The target was epoxyqueuosine reductase QueG from Dehalobacter, possibly a single domain of the enzyme.

Target sequence: MYNYIKDRKYFQRNAAIALGNLGESSAIPDLGIAMDDPEELVRSYAAWALGKIGGNAAKRILEKNHQKQTSEAVQKEIDSALEKMK

Starting nanobody (numbered sequentially, as is the target): EVQLVESGGGLVQPGGSLRLSCVGSGRMDDVFFMGWYRQAPGQEPEFLARIFSAGTTEYADSVKGRFTISRDLAKSTVYLQMDYLKPEDTAVYYCNALTLFKTEEAWGQGTQVTVSS

The two are predicted to dock like this:
Amino acid sequence: MYNYIKDRKYFQRNAAIALGNLGESSAIPDLGIAMDDPEELVRSYAAWALGKIGGNAAKRILEKNHQKQTSEAVQKEIDSALEKMK
Amino acid sequence: EVQLVESGGGLVQPGGSLRLSCVGSGRMDDVFFMGWYRQAPGQEPEFLARIFSAGTTEYADSVKGRFTISRDLAKSTVYLQMDYLKPEDTAVYYCNALTLFKTEEAWGQGTQVTVSS
Repeated sequence: MYNYIKDRKYFQRNAAIALGNLGESSAIPDLGIAMDDPEELVRSYAAWALGKIGGNAAKRILEKNHQKQTSEAVQKEIDSALEKMK
Repeated sequence: EVQLVESGGGLVQPGGSLRLSCVGSGRMDDVFFMGWYRQAPGQEPEFLARIFSAGTTEYADSVKGRFTISRDLAKSTVYLQMDYLKPEDTAVYYCNALTLFKTEEAWGQGTQVTVSS
């Protein structure tokens, strides 16, 4: 149940920001920062969440990060997110 | 919120196979990943596998080649196919999910798998 929990500090930070007074679209800047996180899982989550939120700002962040990502898993999340935004 | 219910556990002989199911309900559109952990008595929970909304999968090294995660999106169900089972695989198996903007994963109640002669 909890092996993953010790690596969840990045998710907890992003979730706390989103659950505060910011709302979904106000999470876009923090998700953009999370796209540079050293943990592959955090970057994959951020890409997925940007796709769920949508909009031009989220789309631009995804397109910018698509060009610089080296992780195949993160690339697939970005591709899926961009496809859902069409 | 998401609710998860596991099934398919039981007693199986070494070398056998078993398929676990996890049925999800609620806000399934908000699920980023679903996955499986197991916990044997007196041990820490162990990550086994997860499947992401994009369809990519991740496996713990200890189960690669023996366990396969898959899904049926129409049924909101994730499966864990377990082959070549060993006594060391004896544990309670838990399904979990991470959803949009949640700090805690959703967890099922668990299903017991016992591998014994």

Every structure and outcome described here came from computation, and no affinity was measured.

The first candidate, F52Y/E105Y, retained the predicted affinity of its parent, the starting nanobody, and was not kept. In CDR2, Tyr52 lay against the target's Leu41 just as phenylalanine had. In CDR3, Tyr105 reached the target's Gln12, where glutamate had found no steady partner. The binder moved and gained contacts with target Ile5 and Leu41, but its Thr56 left target Lys76, so gains and losses may have cancelled.

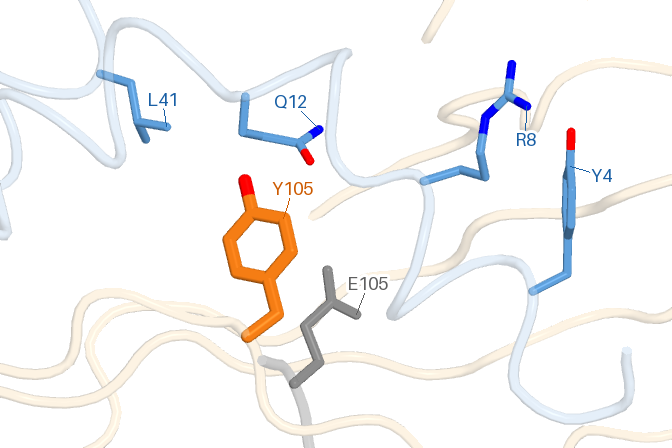
E105Y near target Arg8 and Gln12, with the old side chain in gray, the new one in orange and target residues in blue. Only one of the repeated predictions is pictured each time, with dashes for its possible hydrogen bonds; the text goes by what most predictions agree on, which may be fewer bonds.

D29V/T56A/F101Y seemed to hurt predicted binding severely and was discarded. In the parent, the backbone of Asp29 in CDR1 hydrogen-bonded to target Lys52, Thr56 rested on target Lys76, and Phe101 in CDR3 met target Glu24 and Ile53 while its backbone bonded to Tyr45. The variant could not be placed reliably, so no single substitution could be blamed.

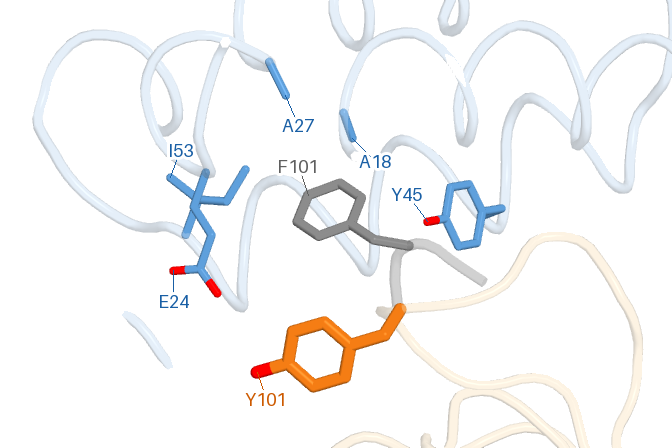
F101Y laid onto the parent's pose, near target Glu24, Tyr45 and Ile53.

The computed verdict on T56G/L100R/E105D was essentially unchanged binding, and the parent stood. Leu100 in CDR3 had nestled against target Trp48, Ala49 and Lys52, whereas arginine kept only Trp48, perhaps through its aliphatic stem. Gly56 merely grazed the target, and Asp105 had no steady partner. The salt bridge from binder Asp30 to target Lys52 also broke, while binder Phe33 gained target Leu41. The contacts did not explain why the losses cost so little.

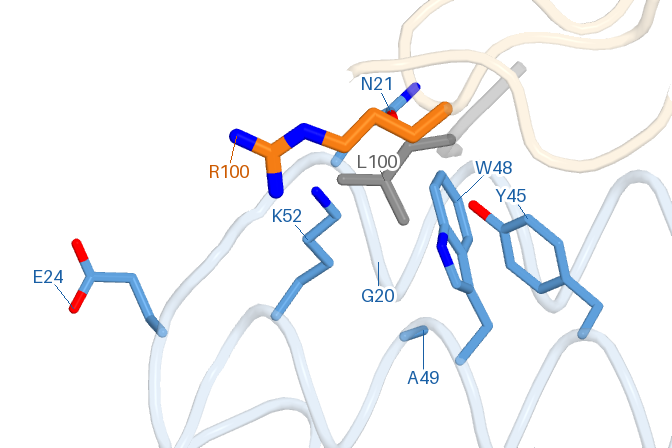
L100R beside target Trp48, Ala49 and Lys52.

Following D29L/F101Q, predicted affinity was maintained at about the parent's level, and neither substitution was adopted. Leu29 preserved the hydrogen bond to target Lys52, which required only the binder's backbone. Gln101 gave up the phenylalanine's contacts, while binder Phe33 and Leu98 settled against target Leu41 and Tyr45, respectively. An aromatic ring at position 101 therefore appeared dispensable.

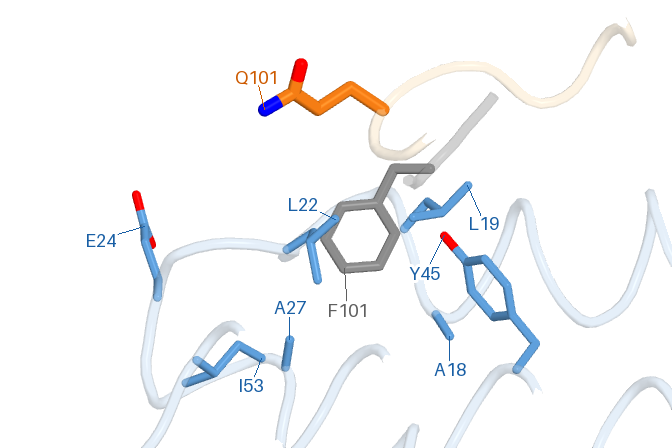
F101Q near target Glu24, Tyr45 and Ile53.

In silico, the affinity of S53P/L100Y/F101R improved over the parent's, and this candidate became the new parent. In CDR2, Ser53 had hydrogen-bonded to target Trp48; proline instead set its nonpolar ring against Trp48 and Glu77. Tyr100 covered target Trp48, Ala49 and Lys52 as leucine had, but with a broader face, while Arg101 had no steady partner. Closer packing around the target's tryptophan was a plausible cause, although the substitutions could not be credited separately.

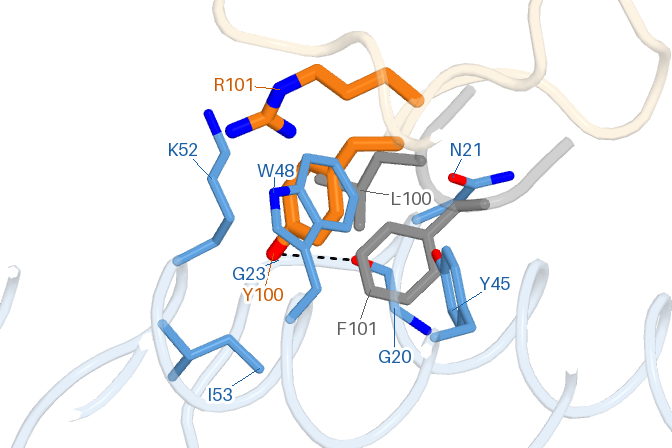
L100Y and F101R near target Tyr45, Trp48, Lys52 and Ile53.

Modelled engagement of the target by D29Y/L98Y/Y100L waned, so the parent was retained. Tyr29 kept the backbone bond to target Lys52 and also leaned on that residue, while Tyr98 in CDR3 only brushed target Tyr45. Leu100 held target Trp48 and Lys52 but exchanged Ala49 for Tyr45. With so much contact preserved, the source of the decline was unclear.

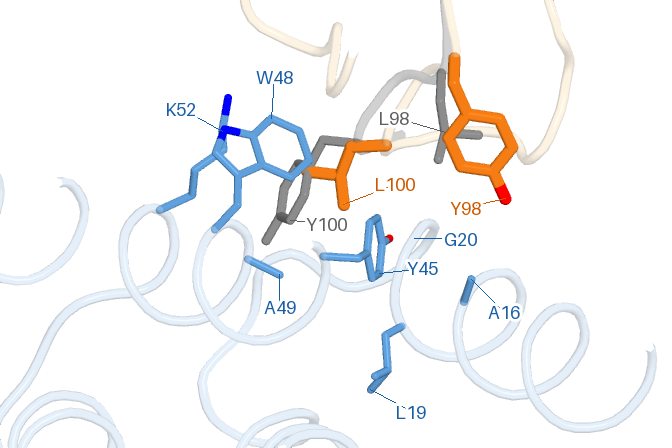
Y100L and L98Y near target Leu19, Tyr45, Trp48 and Lys52.

T56D/Y100A had diminished predicted affinity and was also set aside. Asp56 turned the threonine's contact with target Lys76 into a salt bridge. Ala100, however, touched target Leu22 and Trp48 and no longer reached Ala49 or Lys52. Shrinking a ring to a methyl group probably cost more than an exposed ion pair could repay.

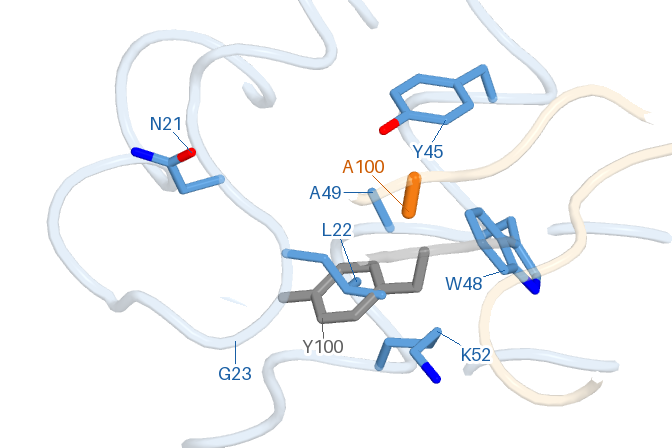
Y100A beside target Leu22, Trp48, Ala49 and Lys52.

Y100L/K102Q seemed not to matter for predicted binding, and the parent was unchanged. Leu100 lay against target Gly20, Tyr45, Trp48 and Lys52. Gln102 in CDR3 skimmed target Ile17, where lysine had made no lasting contact. Leucine was thus serviceable at position 100, suggesting that the decline with D29Y/L98Y/Y100L owed something to the added tyrosines.

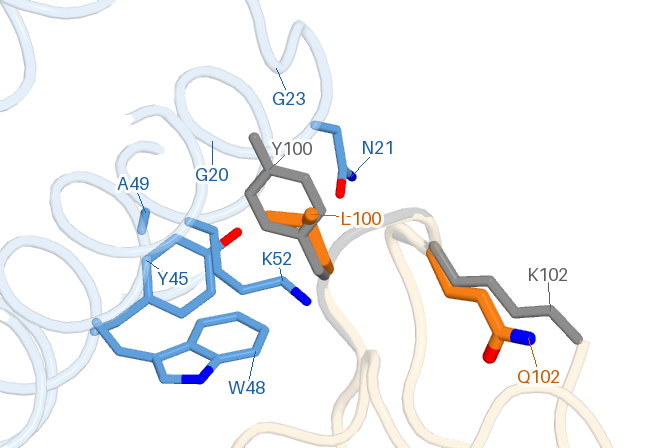
Y100L and K102Q near target Gly20, Tyr45, Trp48 and Lys52.

For R50P/K102R, the computed verdict was sharply reduced binding, and the candidate was dropped. Arg50 in CDR2 had only grazed target Leu41, and Lys102 had lacked a steady partner, yet no dependable complex emerged. Lost contacts could hardly explain this. Position 50 normally lies in a nanobody β-strand, which proline may have disrupted by removing a backbone hydrogen-bond donor.

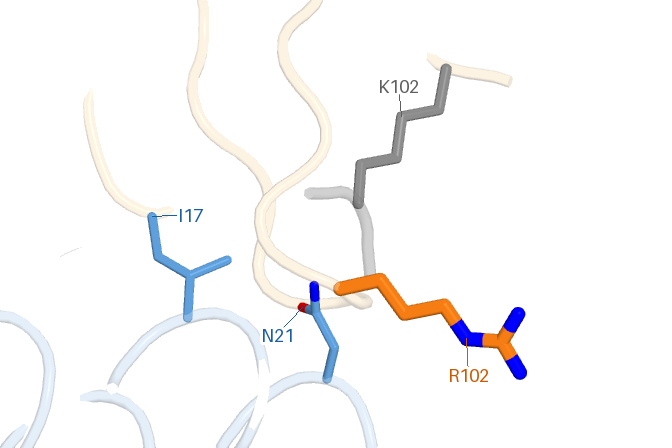
K102R laid onto the parent's pose, near target Ile17 and Asn21.

Predicted affinity decreased following P53T/T103Y, and the parent stayed in place. Thr53 still met target Trp48 but lost the proline's contact with Glu77, and binder Phe33 came away from target Leu41. Tyr103 in CDR3 only skimmed target Arg13, Ile17 and Asn21, adding bulk without firm packing. Proline's rigid ring may have seated CDR2 better, though its effect was not isolated.

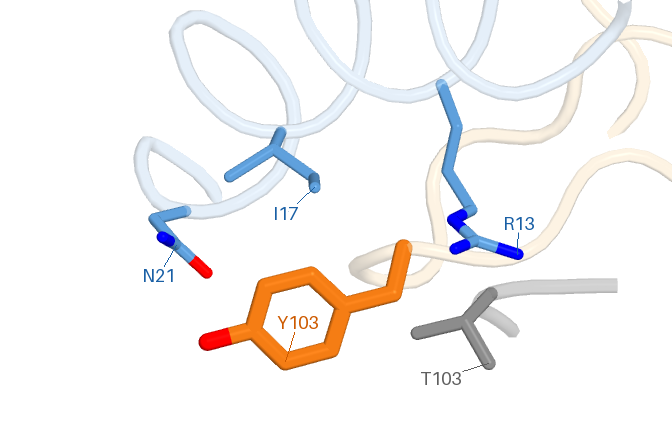
T103Y near target Arg13, Ile17 and Asn21.

In silico, T56S/Y100F surpassed the parent in affinity and replaced it. Ser56 kept the threonine's contact with target Ala73 but released Lys76. Phe100 retained target Trp48, Ala49 and Lys52 and added Gly23. A ring without a hydroxyl may have fitted this largely nonpolar patch more closely, although the serine could also have contributed.

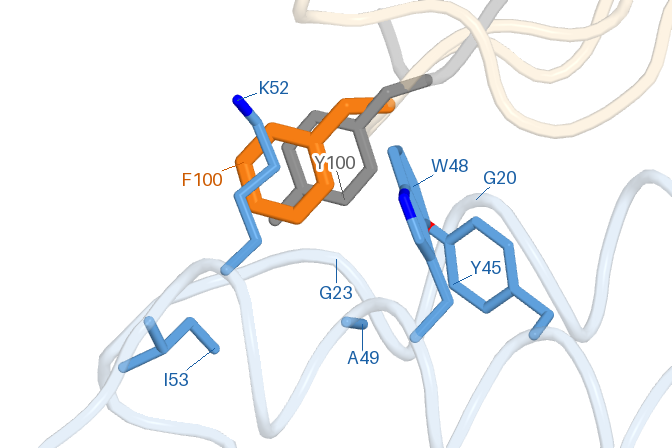
Y100F among target Gly23, Trp48, Ala49 and Lys52.

Predicted engagement by F32Y/F100D fell steeply, and the candidate was rejected. Phe32 in CDR1 had sat among target Leu41, Ser44, Tyr45 and Trp48, with Phe100 also bearing on Trp48. The variant yielded no trustworthy arrangement. Burying either a hydroxyl or a carboxylate without a partner is costly, so both substitutions were plausible causes.

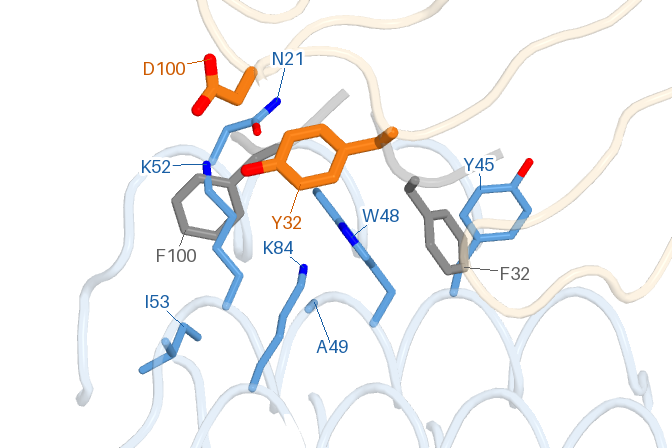
F100D and F32Y near target Tyr45, Trp48 and Lys52.

D30T/T103R retained roughly the parent's predicted affinity and was not carried forward. Thr30 in CDR1 gave up the aspartate's salt bridge to target Lys52. Meanwhile Arg103, replacing a threonine that scarcely reached the target, rested on its Gly20 and formed a salt bridge with its Glu24. One ion pair may simply have compensated for the other.

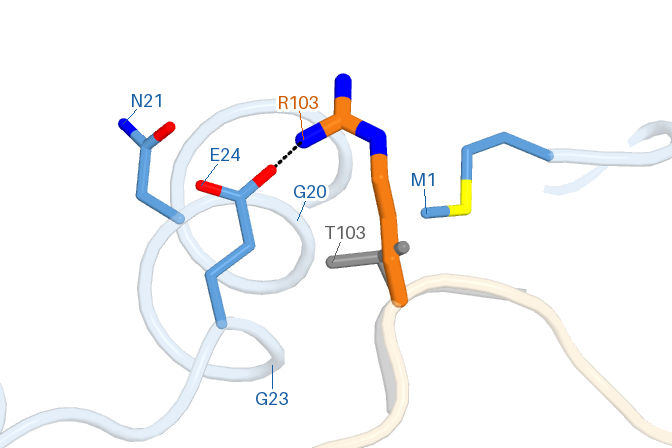
T103R near target Gly20 and Glu24, with the old binder laid onto the new pose.

F32W/F100G seemed to hurt predicted binding greatly and was discarded. Trp32 still met target Ser44, Tyr45 and Trp48 but lost Leu41. Gly100 offered only a backbone hydrogen bond to target Tyr45 in place of the phenylalanine's packing. The binder shifted, parting its Asp30, Phe33 and Pro53 from target Lys52, Leu41 and Glu77, respectively. A larger ring at one position apparently could not make up for a missing ring at the other.

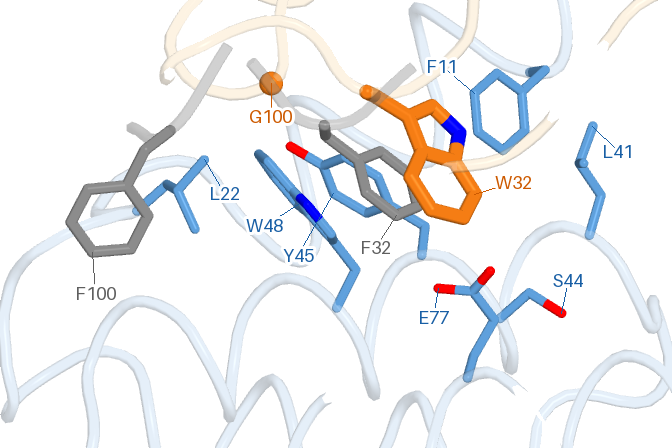
F32W and F100G near target Leu41, Ser44, Tyr45 and Trp48.

The computed verdict on F33T/R101K was little change in binding, so the parent remained. Thr33 in CDR1 nearly lost touch with target Leu41, but binder Arg50 moved against it, perhaps compensating. In this parent, Arg101 contacted target Gly23 and formed a salt bridge with Glu24; lysine kept only the backbone bond to target Tyr45. That salt bridge therefore appeared inessential.

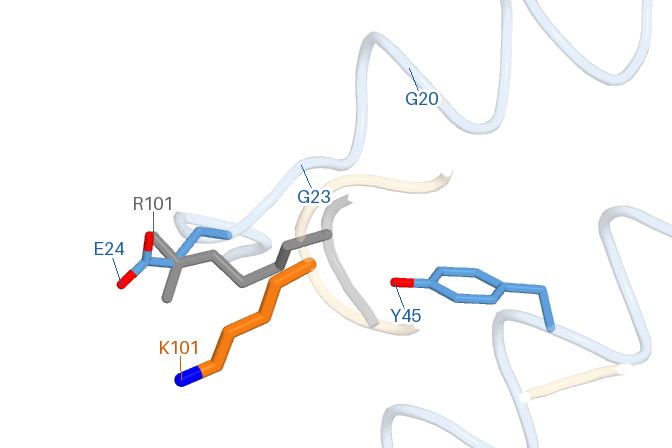
R101K near target Gly23, Glu24 and Tyr45.

Following A54R/T103D, predicted affinity decreased drastically, and neither substitution was kept. Ala54 in CDR2 had fitted against target Lys76 and Glu77, with its backbone hydrogen-bonded to the latter, while Thr103 had brushed target Ala16 and Gly20. The variant could not be positioned with confidence. Arginine may have been too large for the alanine's place, or aspartate may have been repelled by target Glu24.

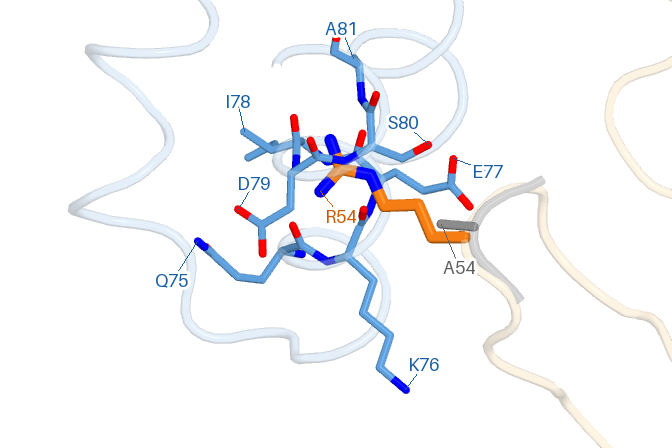
A54R laid onto the parent's pose, near target Lys76, Glu77 and Ser80.

In silico, F52L/E58D improved on the parent's affinity and became the next parent. Leu52 met target Leu41 as phenylalanine had, and position 58 in CDR2 had no steady partner with either acid. As the binder resettled, its framework Pro45 gained target Ile5, its Arg50 gained Leu41, and its Phe100 gained Ile53. The benefit was probably indirect, with shorter side chains allowing a closer fit elsewhere.

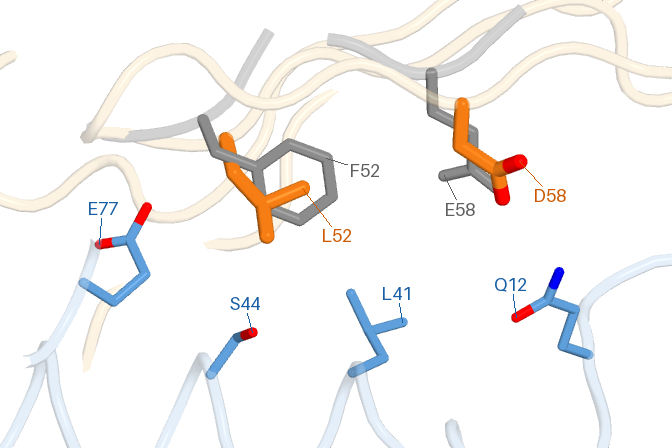
F52L and E58D near target Leu41, Ser44 and Glu77.

Modelled engagement by L52F/R101F waned markedly, and the parent was retained. Both substitutions restored starting residues. Phe52 still met target Leu41, but Phe101 touched only Leu22, forfeiting the arginine's contacts with target Gly23 and Ser26 and its backbone bond to Tyr45. Binder Asp29 lost a salt bridge to target Lys52, and framework Pro45 and Trp107 left target Ile5. Residues that served the starting design apparently no longer suited the altered interface.

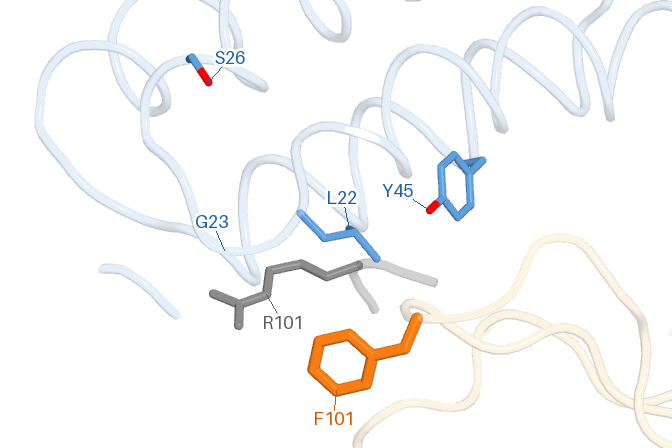
R101F near target Leu22, Gly23, Ser26 and Tyr45.

V31A/F32S showed diminished predicted affinity and was not adopted. Ala31 in CDR1 sat closer to target Trp48 than valine had, but Ser32 kept none of the phenylalanine's contacts. Binder Asp29 and Asp30 lost their bonds to target Lys52, with Asp30 turning to target Trp48 and Lys84. Removing the ring most likely deprived CDR1 of its anchor.

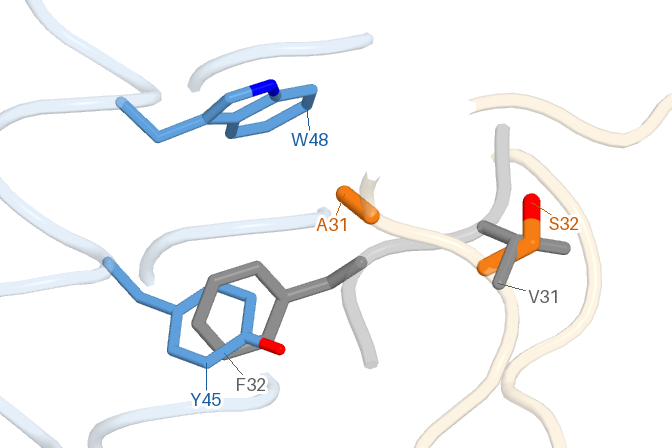
F32S and V31A near target Tyr45 and Trp48, with the old binder laid onto the new pose.

The best design overall carried F52L/S53P/T56S/E58D/L100F/F101R. It had a confidently modelled interface and was predicted to bind far better than the starting nanobody.

Final sequence: EVQLVESGGGLVQPGGSLRLSCVGSGRMDDVFFMGWYRQAPGQEPEFLARILPAGSTDYADSVKGRFTISRDLAKSTVYLQMDYLKPEDTAVYYCNALTFRKTEEAWGQGTQVTVSS

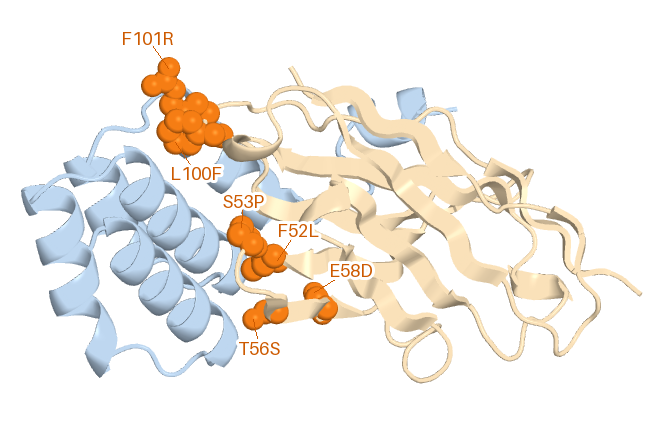
The whole final complex, with the target in pale blue, the binder in pale orange and side chains that differ from the start as orange spheres.

Taken together, the predictions favored nonpolar packing on the target's helical surface around Leu41, Tyr45, Trp48 and Ala49. Phenylalanines at binder positions 32 and 100 carried this contact. Every candidate that replaced Phe32 fared worse, although each had a second substitution. At position 100, tyrosine and leucine were workable and arginine was tolerated once, while candidates with alanine, glycine or aspartate declined.

In CDR2, the predictions favored compact side chains: Leu52 against target Leu41, Pro53 against Trp48 and Glu77, Ala54 against Lys76 and Glu77, and Ser56 against Ala73. Binder Asp29 and Asp30 complemented target Lys52, and position 101 accepted long polar side chains, with its backbone bonded to target Tyr45 in the best design. The framework extended the interface over target Tyr4, Ile5 and Tyr10. Extra peripheral salt bridges brought no evident gain. The changes to avoid, on these predictions, were stripping the central hydrophobic side chains or placing an acid among them and, less certainly, introducing proline at binder position 50, bulk at 54 or an aromatic ring at 101.